Target, a DUF3839 domain-containing protein from Salmonella enterica: MTRNTIMKVNAAIRWHQQGEALKNNLENIACQCCDEDKEGDVYEIAMLIDHVNNGKKLKQIKLTLPGFAK

Starting binder, a 114-residue nanobody: DVQLQESGGGLVQAGGSLRLSCAASGSSGPFALQGWWRQAPGKEREFVARIFLAGGIHLADSVKGRFTISIDSAENTLALQMNRLKPEDTAVYYCFAFRGGRYWGQGTQVTVSS

Folding the sequences together gives this model.
């Protein structure tokens, strides 16, 4: 996932705790990725939705330091 | 273990309508997302529409206002209603679903003549 997408996902995990509200926010983030031509991020978010559907809790995703990115 | 089968393709005149359906078998749980892609001869496969489990919908700009994606809960089938068809909509339309990975149907031909 791109850094911006990870930040949005982490915010959703932190604020919505888990469950149905988390899934709704993950879907909103995935829809934004569709509009931004971030198709790979859509499928990575879909994997997270699968985990929530299977009763798994999501943890914060570590951000890689951008020492060489951009 | 998931098989997807499209139906409803065919030949239609410009301005006409078609409704595509997709049935899933071998599945024992919900898909995180489902949708439609299309491929015209000599072109790359392109996104058309998707619907997420909680009901979020995304449509390609080229089909907004003309196409509607839905899930028929009675039949448990994915549908694509295509209105005001243009020759540019001519393609093989693929059903797709996501659960732990991507699953594709075999495709159905849609041909729009002027």
């Amino acid at each position: 996932m791109t850094r911006n997408t990870i930040m949005k996902v982490n915010a959703a995990i932190r604020w919505h705790q888990q469950g149905e509200a988390l899934k709704n926010n993950l879907e909103n983030i995935a829809c934004q990725c569709c509009d931004e031509d971030k198709e790979g991020d859509v499928y990575e978010i879909a994997m997270l939705i699968d985990h929530v559907n299977n009763g798994k809790k999501l943890k914060q995703i570590k951000l890689t330091l951008p020492g060489f990115a951009k | 273990d998931v098989q997807l089968q499209e139906s409803g393709g065919g030949l239609v005149q410009a301005g006409g309508s078609l409704r595509l359906s997709c049935a899933a078998s071998g599945s024992s749980g919900p898909f995180a997302l489902q949708g439609w892609w299309r491929q015209a001869p000599g072109k790359e496969r392109e996104f058309v529409a998707r619907i997420f489990l909680a009901g979020g919908i995304h449509l390609a700009d080229s089909v907004k206002g003309r196409f509607t994606i839905s899930i028929d809960s009675a039949e448990n089938t994915l549908a694509l209603q295509m209105n005001r068809l243009k020759p540019e909509d001519t393609a093989v339309y693929y059903c797709f679903a996501f659960r732990g990975g991507r699953y594709w149907g075999q495709g159905t031909q849609v041909t729009v003549s002027s």

The target site is helical. It offers acidic residues (E27, D35, E39, D50), polar amides (N24, N28, N53) and largely nonpolar side chains (A30, C31, C34, V42, Y43, A46, M47, I49). Numbering runs sequentially along each chain, without an antibody scheme.

All structures here, and all gains and losses, are computed rather than measured. Each step changes binder residues in the working design, the best so far. At first this is the starting nanobody, which the model cannot place reliably on the target.

Step 1. What do L33->I in CDR1 and G56->N in CDR2 do?

Prediction: The nanobody is more likely to bind, by the model, and both changes are kept. It now has a defined position, with I33 against target A46 and N56 touching and hydrogen bonding to target E27. An amide can donate a hydrogen bond to a carboxylate, but either change could account for the gain.

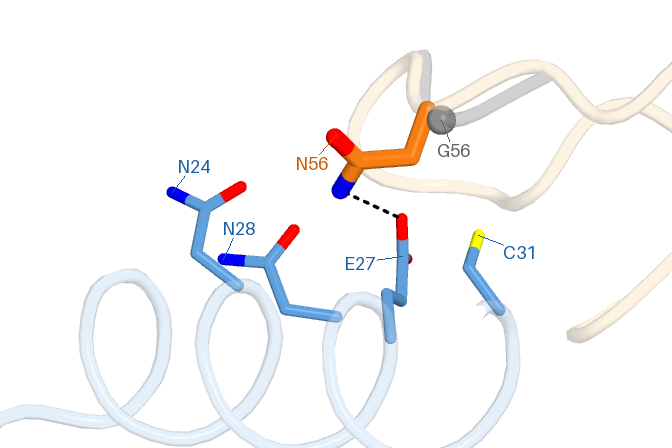
G56->N near target N24, E27 and N28, with the old side chain gray, the new one orange and target residues blue. Dashes in these pictures mark polar contacts in a single prediction; the text goes by what most predictions agree on, which may be fewer bonds.

Step 2. What follows from I33->W, F52->K and H58->W?

Prediction: The variant ranks far worse and is dropped. In the working design, I33 meets target A46, while in CDR2 F52 lies against target E27, A30 and C31, and H58 touches target C34 and hydrogen bonds to D35. With all three replaced, no reliable placement remains. Added bulk or a buried charge could be responsible.

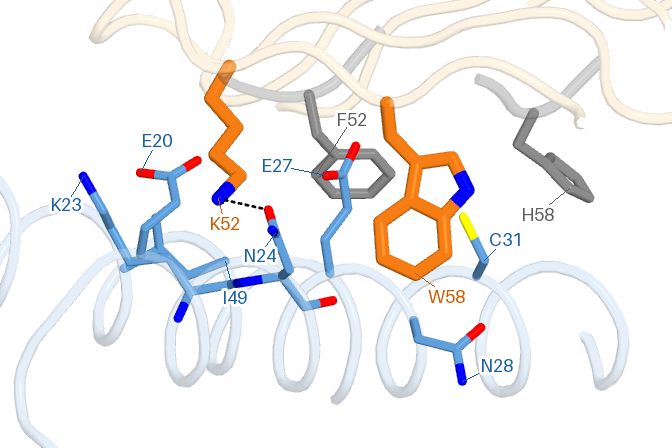
F52->K and H58->W, with target E27, C31 and I49 among the residues shown.

Step 3. How does F52->M fare alone?

Prediction: It gives a far poorer predicted binder, so F52 stays. The model no longer settles on a binding position. Methionine is hydrophobic too, which suggests that the surface at target E27, A30 and C31 needs the shape of the flat, rigid ring.

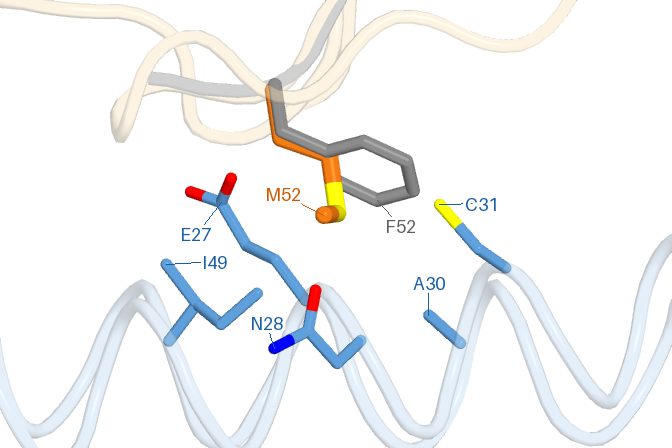
F52->M overlaid on the earlier pose, beside target E27, A30 and C31.

Step 4. What about A32->F, A54->P and F96->Y, one in each CDR?

Prediction: Together they are predicted to destabilize the complex greatly, and none is kept. Beforehand, A32 nestles against target A46 and I49, the A54 backbone hydrogen bonds to target E27, and F96 meets target Y43. Afterwards the docking is uncertain. Phenylalanine may crowd its neighbours and proline lacks a backbone NH, but their effects are not separated.

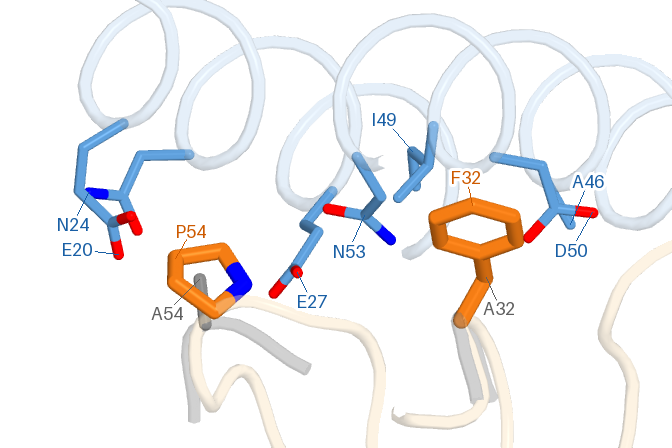
A32->F and A54->P overlaid on the earlier pose, with target E27, A46 and I49.

Step 5. What comes of G55->D in CDR2 with R102->F in CDR3?

Prediction: The pair ranks far worse and is discarded. G55 grazes target E27 and R102 rests on target Y43, whereas the variant has no dependable fit. Aspartate might repel E27, though losing the arginine could also matter.

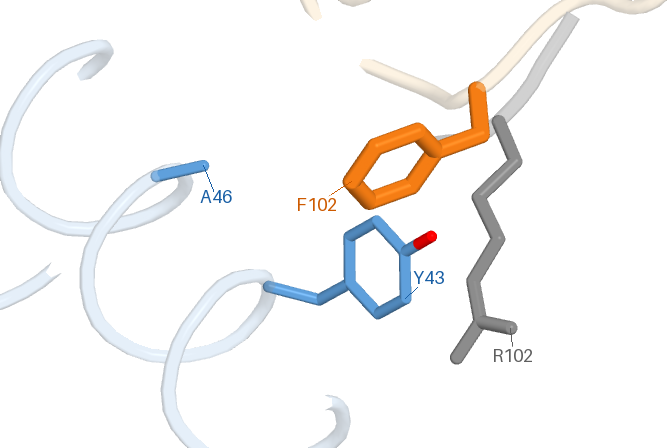
R102->F overlaid on the earlier pose, near target Y43 and A46.

Step 6. What does G100->W do in CDR3?

Prediction: The modelled interaction gets stronger, and W100 joins the working design. The backbone hydrogen bond to target D50 persists, and the new ring lies against target M47, D50 and H51. Covering surface that glycine cannot reach probably explains the gain.

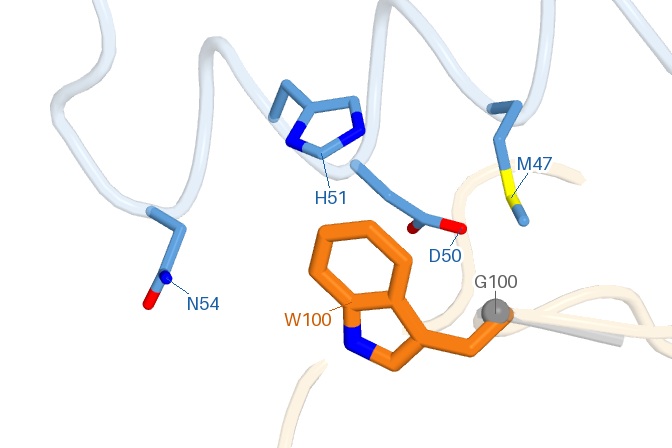
G100->W beside target M47, D50 and H51.

Step 7. How does the model respond to A32->L?

Prediction: The nanobody is far less likely to bind, by the model, so A32 remains. Alanine's methyl group fits against target A46 and I49, while the leucine variant cannot be placed with confidence. The space seems too tight for a larger hydrophobic group.

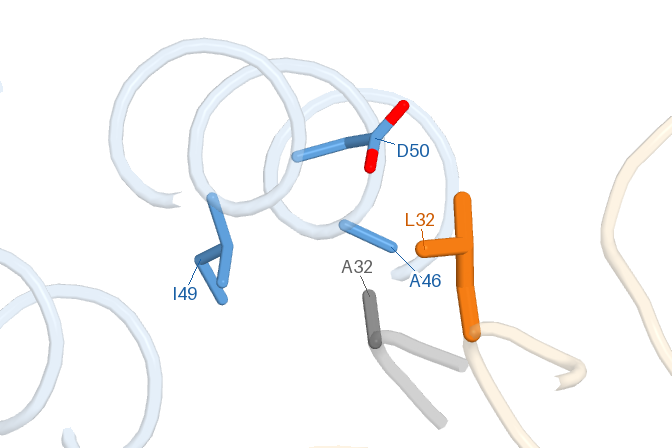
A32->L beside target A46, I49 and D50.

Step 8. What is the effect of L53->G in CDR2?

Prediction: It is predicted to stabilize the complex and is carried forward. Either residue hydrogen bonds to target E27 through its backbone, and binder P30 now gains contact with target N53. Removing the side chain may let the neighbouring loops settle closer.

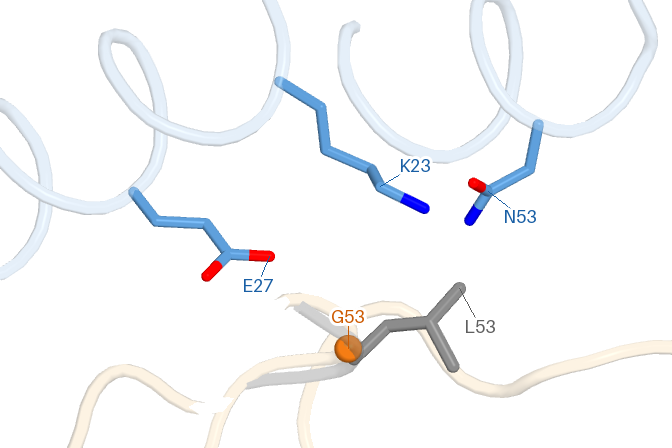
Binder L53->G with target K23, E27 and N53.

Step 9. What happens with W100->N?

Prediction: The modelled interaction gets weaker, and the working design keeps W100. Asparagine preserves the backbone bond to target D50 but gives up the ring's packing against target M47, D50 and H51, the likely source of the loss.

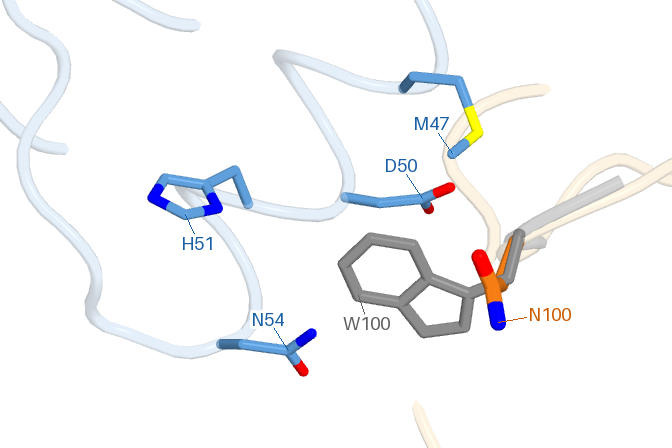
W100->N beside target M47, D50 and H51.

Step 10. And if W100->N comes with F31->W and H58->R?

Prediction: This is a better predicted binder, and all three changes are adopted. Like the histidine, R58 contacts target C31, C34 and D35, but it forms a salt bridge to D35 in place of a hydrogen bond. In CDR1, W31 brushes target N53, where F31 has no steady contact, and framework F47 gains contact with target C34.

N100 again keeps only the backbone bond to target D50. Since it ranks worse alone, the other changes appear to outweigh it. The charge pair is a plausible cause, though it is not tested separately.

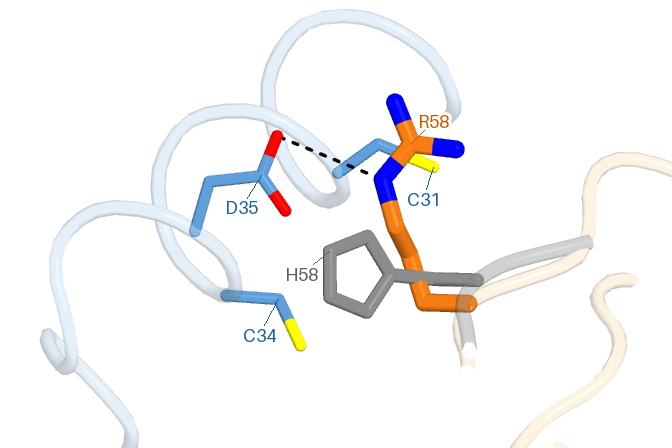
H58->R beside target C31, C34 and D35.

Step 11. What do I33->L and R58->K do together?

Prediction: The design ranks worse, so I33 and R58 stay. L33 only skims target V42 and A46, where isoleucine sits firmly against A46. K58 retains the salt bridge to target D35 and contact with C34, but loses packing against C31 and D35. Binder F98 gains contact with target D50, evidently too little to compensate. Shape seems to count even when charge and hydrophobicity are conserved.

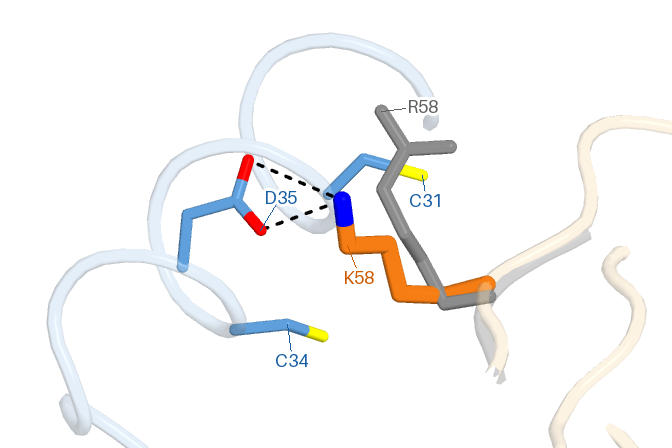
R58->K beside target C31, C34 and D35.

Step 12. How do A32->T and R102->W fare?

Prediction: They make a far poorer predicted binder and are set aside. The contacts of A32 with target A46 and I49, and of R102 with target Y43, give way to an uncertain placement. Branched threonine may crowd position 32, but the tryptophan could contribute too.

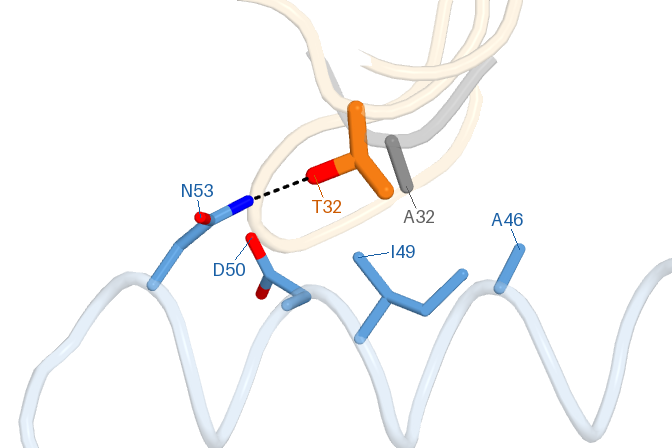
A32->T near target A46, I49 and D50.

Step 13. What about F52->Y, A54->L and G55->M, all in CDR2?

Prediction: The modelled interaction gets much weaker, and the working design stands. All three original residues meet target E27, with F52 also on target A30 and C31. The variant finds no convincing position, perhaps because each change adds bulk to a closely fitted loop.

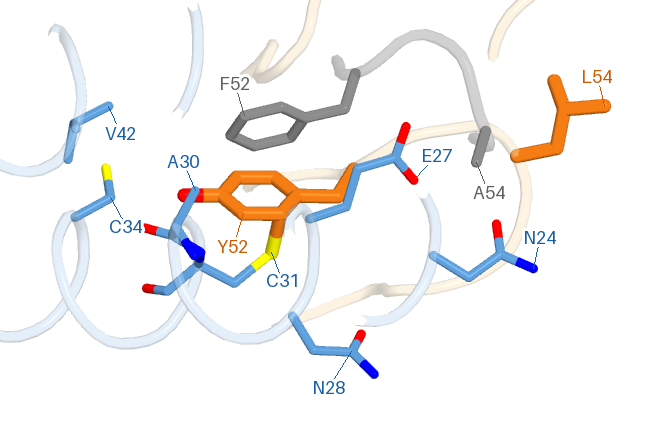
F52->Y and A54->L near target E27, A30 and C31.

Step 14. What does F52->K do by itself?

Prediction: It ranks far worse and is not kept. Without the ring against target E27, A30 and C31, the docking becomes unreliable. Lysine could in principle pair with E27, but a flexible, charged chain seems a poor match for the nonpolar surface beside it.

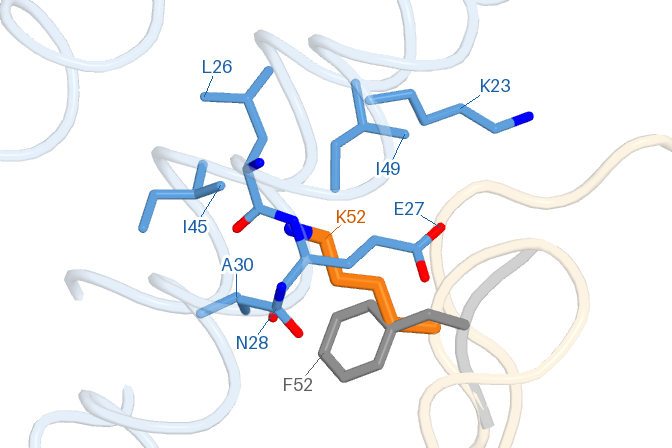
F52->K overlaid on the earlier pose, near target E27, A30 and I49.

Step 15. What results from F52->I, R58->G and R102->E?

Prediction: Binding is far less likely, by the model, and the changes are dropped. They remove the ring on target A30 and C31, the salt bridge to target D35 and the arginine on target Y43, leaving no trustworthy arrangement. The shift toward negative charge may also suit this acidic site poorly.

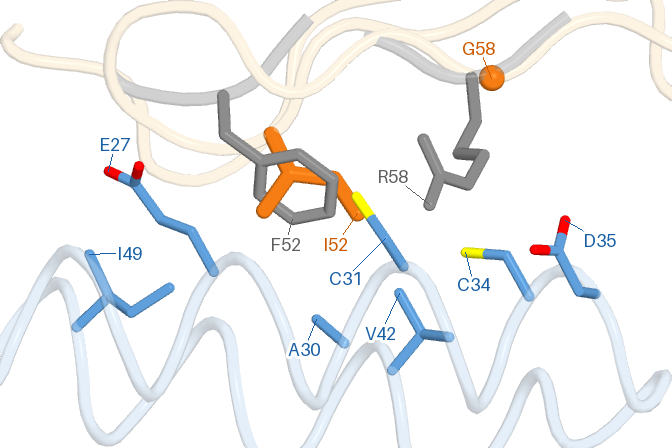
F52->I and R58->G with target A30, C31, C34 and D35.

Step 16. How does the design respond to A32->G, G55->L and N56->L?

Prediction: It becomes a far poorer predicted binder, so none is retained. Glycine lacks the methyl that meets target A46 and I49, and L55 adds bulk near target E27. L56 cannot reproduce the amide's hydrogen bonds to target N24 and E27. Any of these might explain why the binding position is now unresolved.

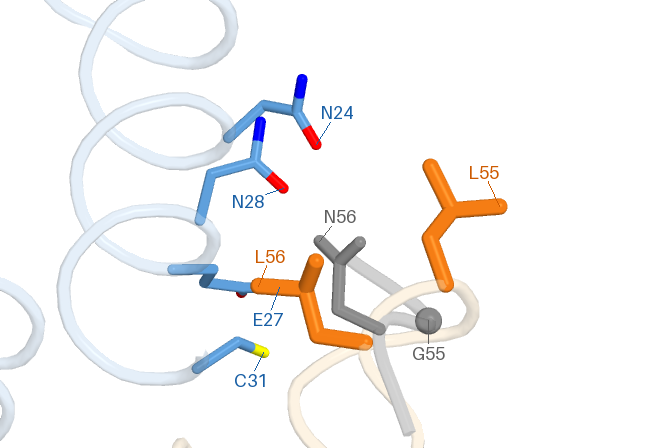
N56->L and G55->L overlaid on the earlier pose, near target N24 and E27.

Step 17. What is the effect of A54->D with N56->H?

Prediction: The pair is predicted to destabilize the complex severely and is discarded. The A54 backbone bonds to target E27, and N56 to target N24 and E27, but the variant cannot be reliably positioned. Aspartate may repel E27, and histidine may not match asparagine's bonding geometry.

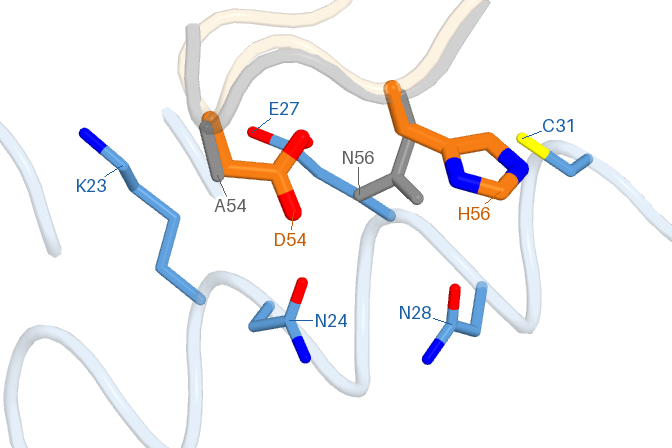
N56->H and A54->D overlaid on the earlier pose, near target N24 and E27.

Step 18. What does F98->S do in CDR3?

Prediction: The modelled interaction gets much weaker, so F98 stays. Its ring presses against target Y43, A46 and M47, whereas serine makes only glancing contact with Y43, A46 and D50. Binder F47 also loses its contact with target C34. A small polar group probably leaves the hydrophobic patch underfilled.

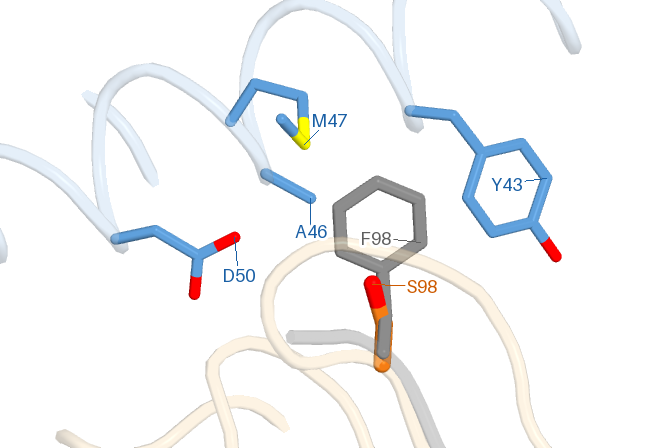
F98->S beside target Y43, A46, M47 and D50.

Step 19. What comes of F52->E, N56->K and R99->V?

Prediction: The variant ranks far worse and is not adopted. It replaces the ring on target E27, A30 and C31, the amide bonded to target N24 and E27, and a CDR3 arginine that just reaches target D50. No clear binding position survives. Given the single changes at position 52, losing that ring may be enough.

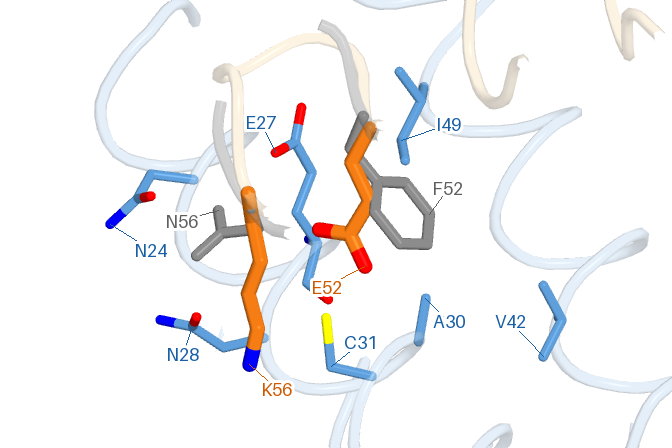
F52->E and N56->K overlaid on the earlier pose, near target N24, E27, A30 and C31.

The best design comes from step 10 and ranks far better than the start, with a confidently modelled interface. It carries F31->W, L33->I, L53->G, G56->N, H58->R and G100->N.

Its sequence: DVQLQESGGGLVQAGGSLRLSCAASGSSGPWAIQGWWRQAPGKEREFVARIFGAGNIRLADSVKGRFTISIDSAENTLALQMNRLKPEDTAVYYCFAFRNGRYWGQGTQVTVSS

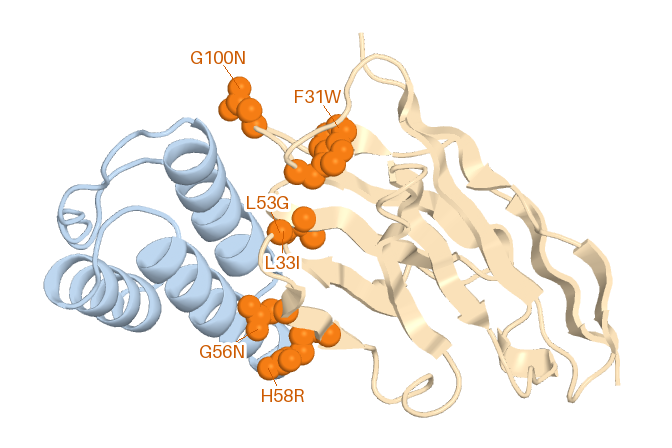
The whole final complex, with the target pale blue, the binder pale orange and side chains that differ from the start as orange spheres.

What does this target want from a binder?

The predictions favor phenylalanine at binder 52, against target E27, A30 and C31, and at binder 98, against target Y43, A46 and M47. They also favor a small alanine at 32, facing target A46 and I49. Single changes support all three, as well as glycine at 53. At 100, tryptophan outranks both glycine and asparagine in direct comparisons, although the best design has asparagine.

Combined changes point to isoleucine at 33, a hydrogen-bonding amide at 56 for target N24 and E27, and arginine at 58 for target D35. Around these, the backbone at 53 and 54 bonds to target E27, binder R50 forms a salt bridge with target E39, and binder F96 and R102 rest on target Y43.

The predictions argue against replacing either key phenylalanine or enlarging position 32. Less directly, they disfavor bulky or acidic side chains at 54 and 55, next to target E27.